Client: My target is a pyridoxamine 5'-phosphate oxidase N-terminal domain-containing protein from Actinomycetes: MTPEEARDRFTAARVARLATVSADGVPHLVPVTFAVRGDVVVFAVDHKPKSTTALRRLRNIESNPAVCFLADGYAEDWSRLWWARADGVARVEPPGAEPVAWLVAKYEQYAQRPPEHAVVVTDVHTWSGWAGS

My starting design is a 74-residue minibinder: QEFPSEEELGAMSWSDPEEAVLAEYREAIGGRAASMSEDELEELDSEFNALIMIRYDQLYRAYKAAQAASSSSQ

Computed backbone of the complex, before any changes:
């Protein structure tokens, strides 16, 4: 799978697993909904934390901005198996108009209730993946 | 039945599945919330909100697919 194919498959996915790492090297995985434009992945924090350090994923990103997203598809027909990974550098931002618009365009729930708290913006430096076909 | 009927989809309020799932969540954590720190509660709420988003998206897309199939079944 080429980097471009991996990006396209990742972009079409509706759920990814976000990996972050604490300052002490402790891994953390959470599911996220997300949007992609070019080499940028965005996801929103859906509730109002007391601070950007209240959630582990946000605390991890502030101390170590290296992140990984994995999206995959499982099927009994192995020719339909695939995974795609985005590796990049994340930052926590207030909800900017463009990241919010990208999420609203992809998810009806965001269209009905736009994110109001924080957005994580990741600049992807490596797309990789595999597909059985 | 894995998907709602066409009639059920047409009558569905697309905020209602979110509210119902959130109500179940709130009931499940009940009095245990009193023993949790504010940071623990925020983490749990954020993880559950991600689950709601994922589930709502699945239901909404099933609804849209059923509508498209009905419109193009001619």
């Amino acid at each position: 799978m080429t980097p471009e194919e991996a990006r396209d498959r990742f972009t079409a996915a509706r759920v990814a697993r976000l990996a972050t790492v604490s300052a002490d090297g402790v891994p953390h995985l959470v599911p996220v909904t997300f949007a992609v434009r070019g080499d940028v992945v965005v996801f929103a924090v859906d509730h109002k934390p007391k601070s950007t350090t209240a959630l582990r994923r946000l605390r991890n990103i502030e101390s170590n901005p290296a992140v990984c997203f994995l999206a995959d598809g499982y099927a009994e027909d192995w020719s339909r198996l695939w995974w795609a990974r985005a590796d990049g550098v994340a930052r926590v931002e207030p909800p900017g108009a463009e990241p919010v618009a990208w999420l609203v365009a992809k998810y009806e729930q965001y269209a009905q209730r736009p994110p109001e708290h924080a957005v994580v913006v990741t600049d992807v430096h490596t797309w990789s993946g595999w597909a059985g076909s | 039945q894995e998907f709602p009927s066409e009639e059920e989809l047409g009558a569905m309020s697309w905020s209602d599945p979110e509210e119902a799932v959130l109500a179940e969540y709130r009931e499940a954590i009940g009095g245990r919330a009193a023993s949790m720190s504010e940071d623990e509660l925020e983490e749990l709420d954020s993880e559950f909100n991600a689950l709601i988003m994922i589930r709502y998206d699945q239901l909404y897309r099933a609804y849209k697919a059923a509508q498209a199939a009905s419109s193009s079944s001619q």

How does it sit?

Consultant: Every structure and change in binding here is computed, not measured. The binder lays helix 3 across the target. At one end, its Glu38 and Glu42 meet target Lys50, its Glu43 hydrogen-bonds to the backbone of target Arg56, and its Ser46 rests against target Leu55 while hydrogen-bonding to Arg57.

Further along, binder Met53 nestles among target Thr33, Tyr107, Gln109 and Tyr110, and binder Ile54 covers target Val15 and Pro31. Binder Tyr56 and Tyr60 lean on target Glu108. Binder Asp57 forms a salt bridge with target Arg14, which also lies against the like-charged binder Arg61.

Client: With that as the reference, does S15D with P17F and Y60N favour binding or disfavour it?

Consultant: It strongly favours predicted binding, and this design becomes the reference. In binder helix 2, Ser15 has no stable partner, whereas Asp15 pairs with positively charged target Arg113. Binder Phe17 makes no lasting contact, and Asn60 takes the tyrosine's place against target Glu108. Binder Trp14 also gains target Gln112, and binder Lys64 bridges to target Glu108, though contacts with target Lys50 and Tyr107 thin out. Recruiting helix 2 plausibly helps, but no substitution can take sole credit.

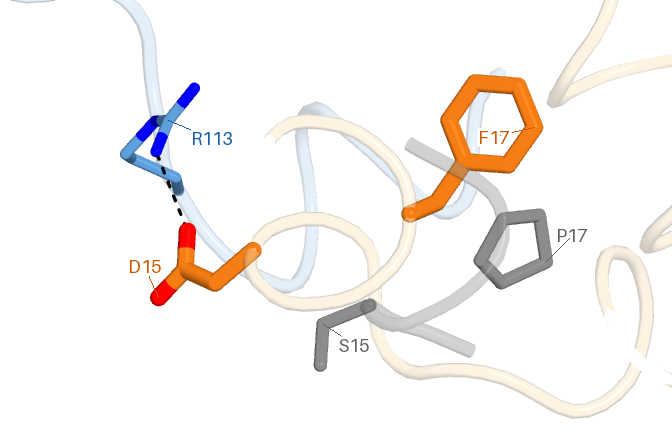
S15D and P17F are shown with target Arg113, with old side chains gray, new ones orange and target residues blue. Throughout, dashed lines are the polar contacts of just the one model drawn; only those that persist from model to model count as bonds in the text.

Client: Would M53N with D57E and R61Y count as affinity-maturing?

Consultant: No, it sharply erodes predicted affinity. Binder Asn53 exchanges some of methionine's packing for hydrogen bonds to target Thr33, Asp46, Gln109 and Tyr110. Binder Glu57 keeps the salt bridge to target Arg14, and binder Tyr61 removes the like charge. These contacts look reasonable and don't explain the drop, although binder Trp14 and Tyr56 lose some packing.

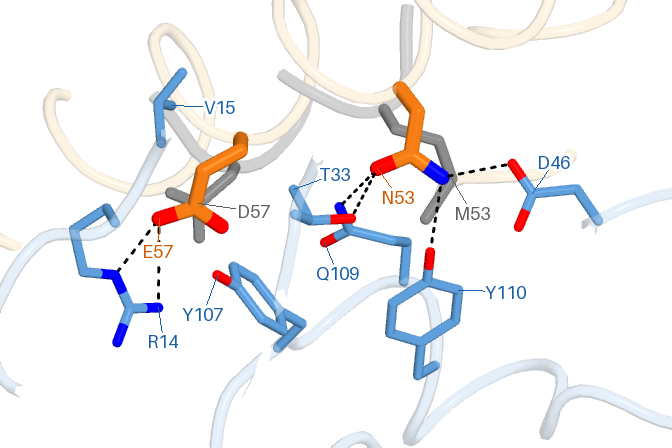
M53N and D57E are shown among target Arg14, Thr33, Asp46, Tyr107, Gln109 and Tyr110.

Client: Does D15S with N49E and M53F reduce how well the binder holds on?

Consultant: No, the modelled hold is about the same. Binder Ser15 retains target Arg113 through a hydrogen bond instead of a salt bridge, while binder Glu49 gives up asparagine's bond to target His47. The ring of binder Phe53 reaches target Thr33 and Tyr107 as well as methionine's partners. Gains and losses may cancel.

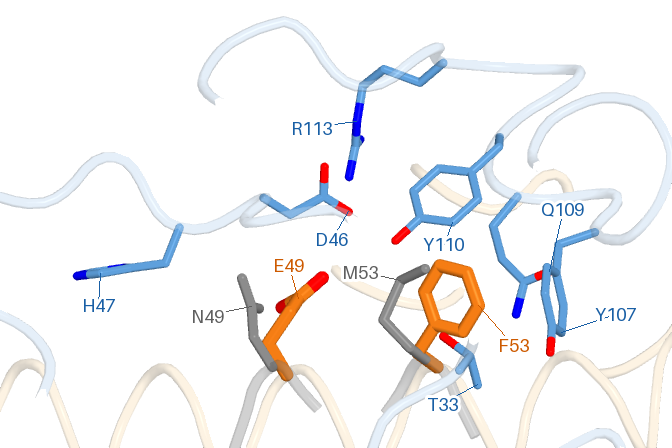
M53F and N49E are shown with target Thr33, His47, Tyr107, Gln109, Tyr110 and Arg113.

Client: How does binding shift, if at all, with E18A, E42A and M53F?

Consultant: It shows no real shift in the prediction. Binder Phe53 again makes broader contact, but Ala18 loses glutamate's salt bridge to target Arg113, and binder Ala42 leaves target Ala54, only grazing Leu55. Neither glutamate seems indispensable in this combination.

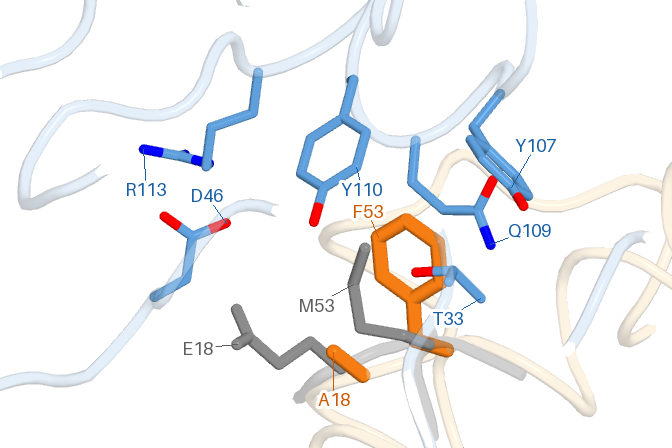
M53F and E18A are shown with target Thr33, Tyr107, Gln109, Tyr110 and Arg113.

Client: Is the design with M53D and N60H worth pursuing?

Consultant: Not for predicted binding, which is essentially unchanged. Binder Asp53 replaces methionine's packing against target Gln109 and Tyr110 with hydrogen bonds, and binder His60 lies against target Glu108 as asparagine does. The target's amide and phenol groups can apparently accommodate either a polar or a greasy neighbour.

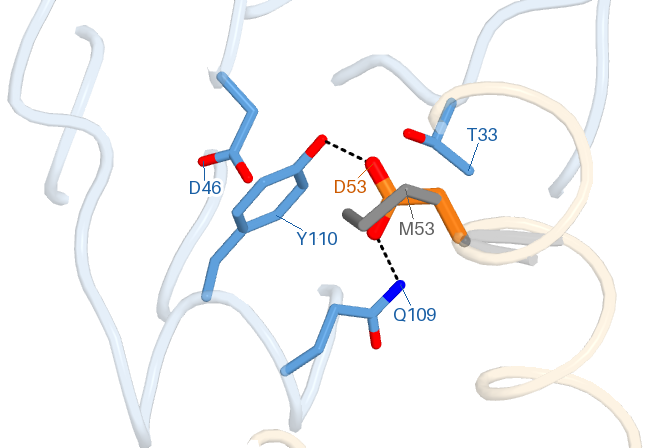
M53D is shown with target Thr33, Asp46, Gln109 and Tyr110.

Client: Would swapping the reference for the S13A, M53I and D57S design improve our hit?

Consultant: No, it is a predicted setback. Binder loop position 13 skims target Gln112 either way. Binder Ile53 adds packing but loses the backbone hydrogen bond to target Gln109. Binder Ser57 hydrogen-bonds to target Arg14 and Glu108, but aspartate's salt bridge is gone, as is that of binder Lys64. Losing those charge pairs may be the cost.

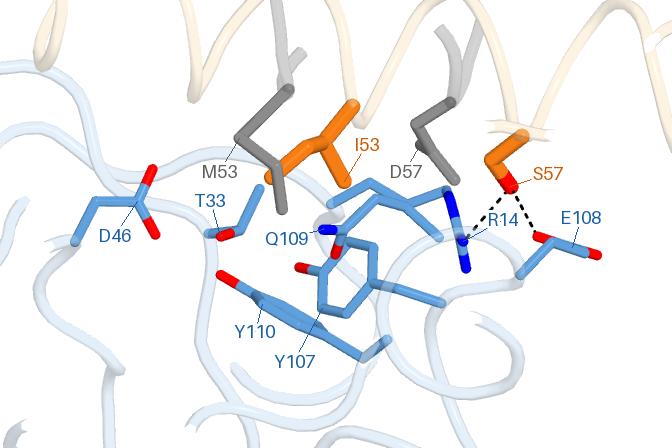
M53I and D57S are shown with target Arg14, Thr33, Tyr107, Glu108, Gln109 and Tyr110.

Client: Does N49M with Q58E favour binding or disfavour it?

Consultant: It favours predicted binding, so both substitutions join the reference. In helix 3, binder position 49 trades a hydrogen bond to target His47 for packing against target Asp46. Binder position 58 has no settled contact before or after. Methionine's longer, flexible chain may fit this surface better, or the added negative charge may suit an arginine-rich site; the two effects aren't separated.

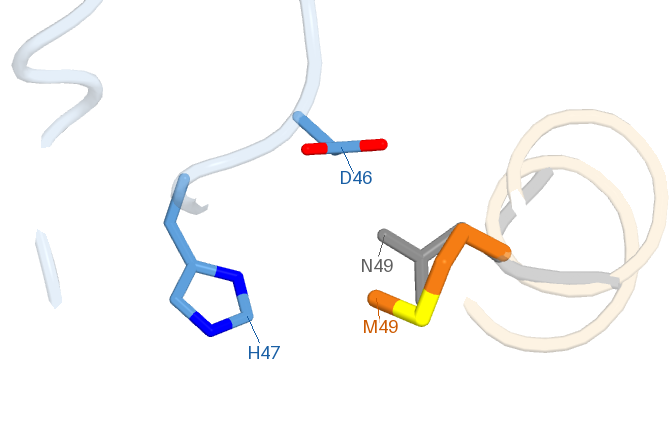
N49M is shown beside target Asp46 and His47.

Client: Would D15S with E47R be an affinity-maturing change?

Consultant: No, it erodes computed affinity. Binder Ser15 loses the salt bridge and now only brushes target Arg113, without the hydrogen bond it makes in the earlier, neutral design. Binder position 47 stays at the fringe of target His28, but its new positive charge may be unwelcome at this basic site. Either could contribute.

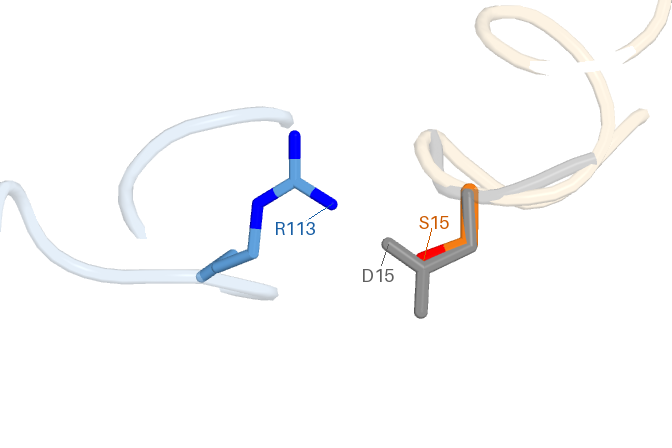
D15S is shown with target Arg113.

Client: Does E24A with E42F loosen the binder's hold?

Consultant: Yes, the predicted hold is greatly reduced. In the reference, binder Glu24 in helix 2 has no regular partner, and binder Glu42 lightly touches target Lys50, Ser51, Ala54 and Leu55. The new design cannot be placed reliably, so contacts offer no explanation.

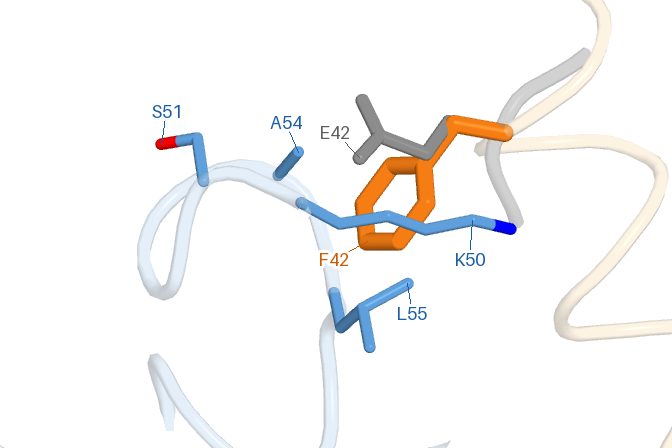
E42F is laid onto the reference pose beside target Lys50, Ser51, Ala54 and Leu55.

Client: Can you tell me how binding shifts with S13T, E43R and R61A?

Consultant: It shifts far downward in the prediction. Binder Thr13 stays marginal, Arg43 loses glutamate's hydrogen bond to the backbone of target Arg56, and binder Ala61 no longer reaches target Arg14. The binder moves, parting its Ser46 from target Leu55 and its Ile54 from target Pro31. An arginine facing target Arg56 and Arg57 is plausibly repelled, though lost packing at binder position 61 may matter too.

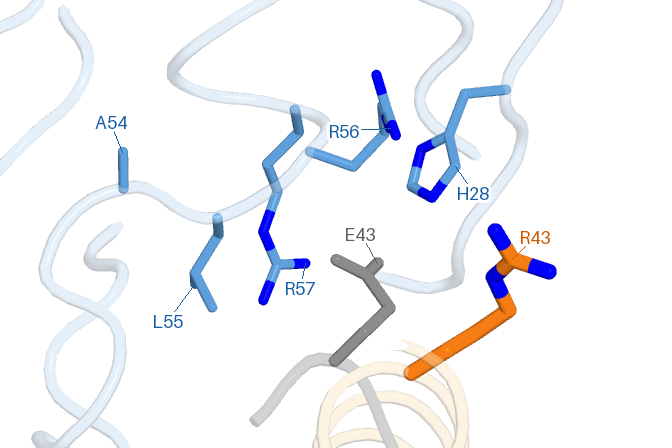
E43R is shown with target His28, Ala54, Leu55, Arg56 and Arg57.

Client: Is E47D with I54T worth pursuing for binding?

Consultant: No, it is expected to bind worse. Binder Asp47 remains peripheral, near target His28 and Arg57. Binder Thr54 still meets target Val15 and Pro31, but being smaller and more polar than isoleucine, it probably suits that hydrophobic patch less well. A new salt bridge from binder Glu43 to target Arg56 doesn't rescue the design.

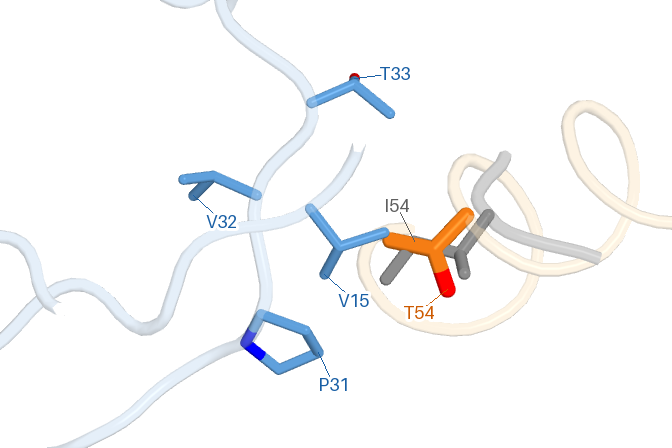
I54T is shown with target Val15, Pro31, Val32 and Thr33.

Client: Would replacing the reference with the I54N and D57N design be an improvement?

Consultant: No, it is a large predicted setback, with no trustworthy pose. The substitutions remove both the hydrophobic side chain covering target Val15 and Pro31 and the charge pairing with target Arg14. I infer that neutral amides are poor stand-ins for one or both.

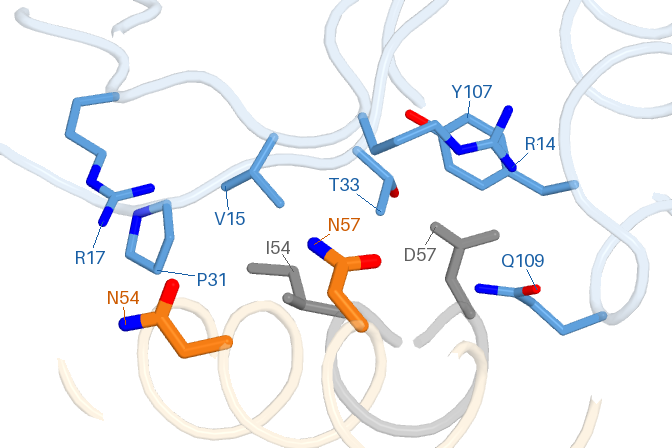
D57N and I54N are laid onto the reference pose near target Arg14, Val15, Pro31 and Tyr107.

Client: Do E43H, D57P and R61H together favour binding or disfavour it?

Consultant: They heavily disfavour predicted binding, and no dependable placement emerges. In the reference, binder Glu43 holds the backbone of target Arg56, while binder Asp57 and Arg61 meet target Arg14. Those contacts are all at risk, and proline, lacking a backbone amide hydrogen, may also distort helix 3.

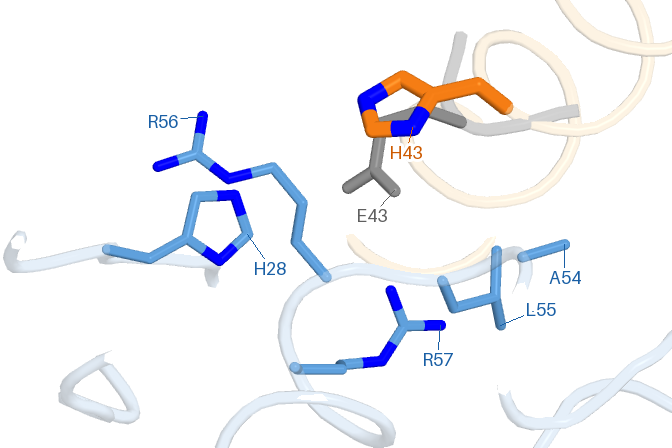
E43H is laid onto the reference pose near target His28, Leu55, Arg56 and Arg57.

Client: Would W14D with D39I mature affinity?

Consultant: No, predicted affinity falls steeply. Binder Asp39 has no persistent contact to lose, whereas Trp14 spreads across target Gln109, Gln112 and Arg113. A small aspartate could hardly cover the same surface, making it the likelier cause, but the new pose is too uncertain to check.

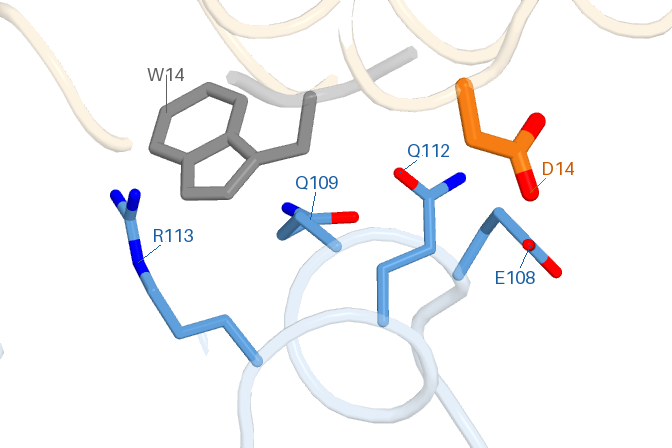
W14D is laid onto the reference pose beside target Glu108, Gln109, Gln112 and Arg113.

Client: Does E42L with Y56E and R61L reduce the hold on the target?

Consultant: Yes, the modelled hold is much weaker, and the binder has no convincing position. In the reference, its Tyr56 lies along target Glu108 and Gln109 and hydrogen-bonds to Gln112. Glutamate there would remove the ring and set one acid beside another. The leucines also replace side chains near target Lys50 and Arg14, so the blame may be shared.

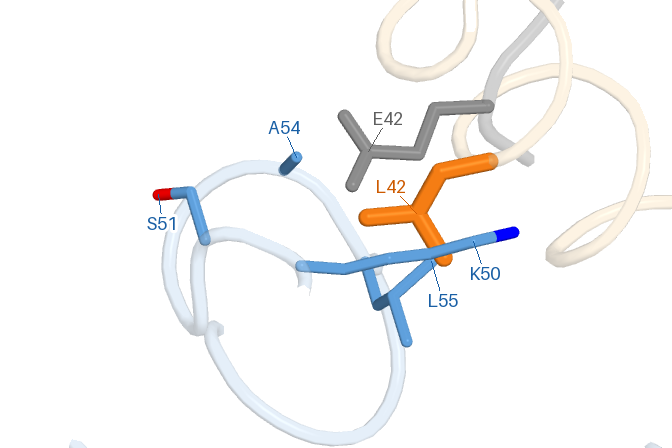
E42L is laid onto the reference pose near target Lys50, Ser51, Ala54 and Leu55.

Client: Which way, if any, does binding shift with W14Q and E42Q?

Consultant: It is predicted to shift sharply downward. Binder Gln14 keeps target Gln109 but loses Gln112 and Arg113. Binder Gln42 settles against target Pro49 and Lys50, yet binder Ser46, Ile54 and Tyr56 all shed packing. This again suggests that tryptophan's broad ring helps seat the binder.

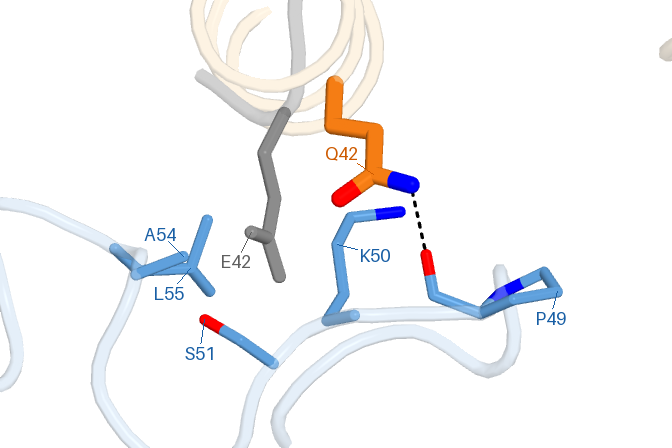
E42Q is shown with target Pro49, Lys50, Ser51, Ala54 and Leu55.

Client: Is the design with W14L, E42F and S46E worth pursuing?

Consultant: No, it is predicted to bind far worse. Binder Leu14 keeps the backbone hydrogen bond to target Gln112 but no longer rests against it, and binder Tyr56 leaves target Glu108. Binder Phe42 gains target Pro49 and Leu55, while binder Glu46 adds bonds to target His47 and turns serine's link with target Arg57 into a salt bridge. The contacts alone don't explain so large a loss.

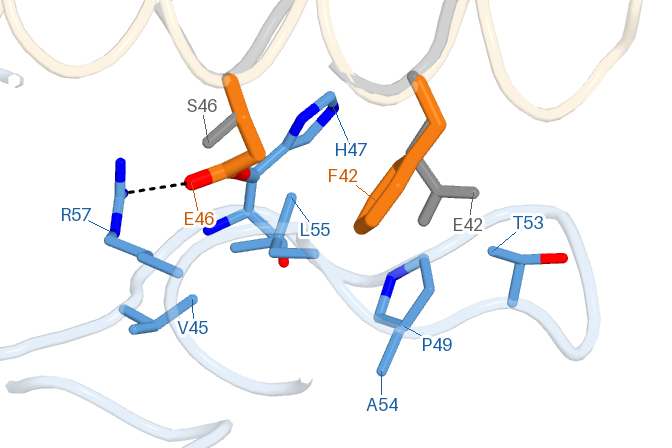
E42F and S46E are shown with target His47, Pro49, Leu55 and Arg57.

Client: Which design comes out best overall?

Consultant: The one carrying S15D, P17F, N49M, Q58E and Y60N. It has a confidently modelled interface and far better predicted binding than the start. Its sequence is: QEFPSEEELGAMSWDDFEEAVLAEYREAIGGRAASMSEDELEELDSEFMALIMIRYDELNRAYKAAQAASSSSQ

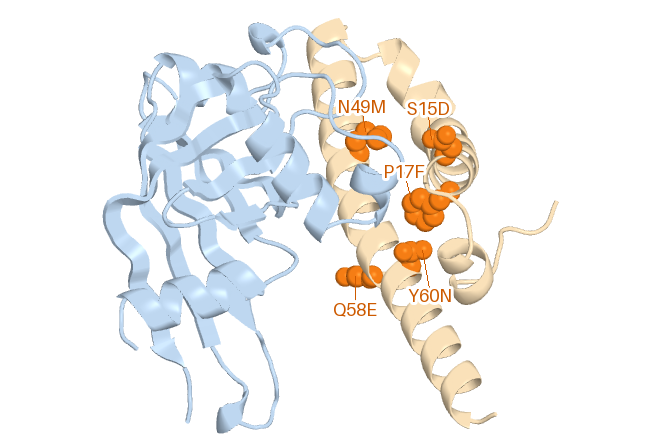
The final complex is shown with the target pale blue, the binder pale orange and side chains that differ from the start as orange spheres.

Client: What does this target want from a binder?

Consultant: The predictions favour acids facing its arginines, with hydrophobic packing alongside, though every design combines substitutions, so individual roles are inferred. On helix 2, they favour a broad aromatic, Trp14, against target Gln109, Gln112 and Arg113, with binder Asp15 pairing with that arginine.

On helix 3, they favour hydrophobic Ile54 over target Val15 and Pro31, acidic Asp57 at target Arg14, and aromatic Tyr56 and basic Lys64 at target Glu108. At the other end, they favour the binder's acidic Glu43 and small Ser46 near target Arg56 and Arg57, and its flexible Met49 against target Asp46. Binder position 53 is more permissive, accepting methionine, phenylalanine or aspartate.

The designs to avoid, by these predictions, are those that shrink binder Trp14, make Ile54 polar, replace Asp57, or put arginine at positions 43 or 47. Be wary of replacing binder Arg61 or putting a large hydrophobic residue at binder position 42, too: every design that does either fares far worse, even though removing Arg61 relieves a like-charge pairing with target Arg14.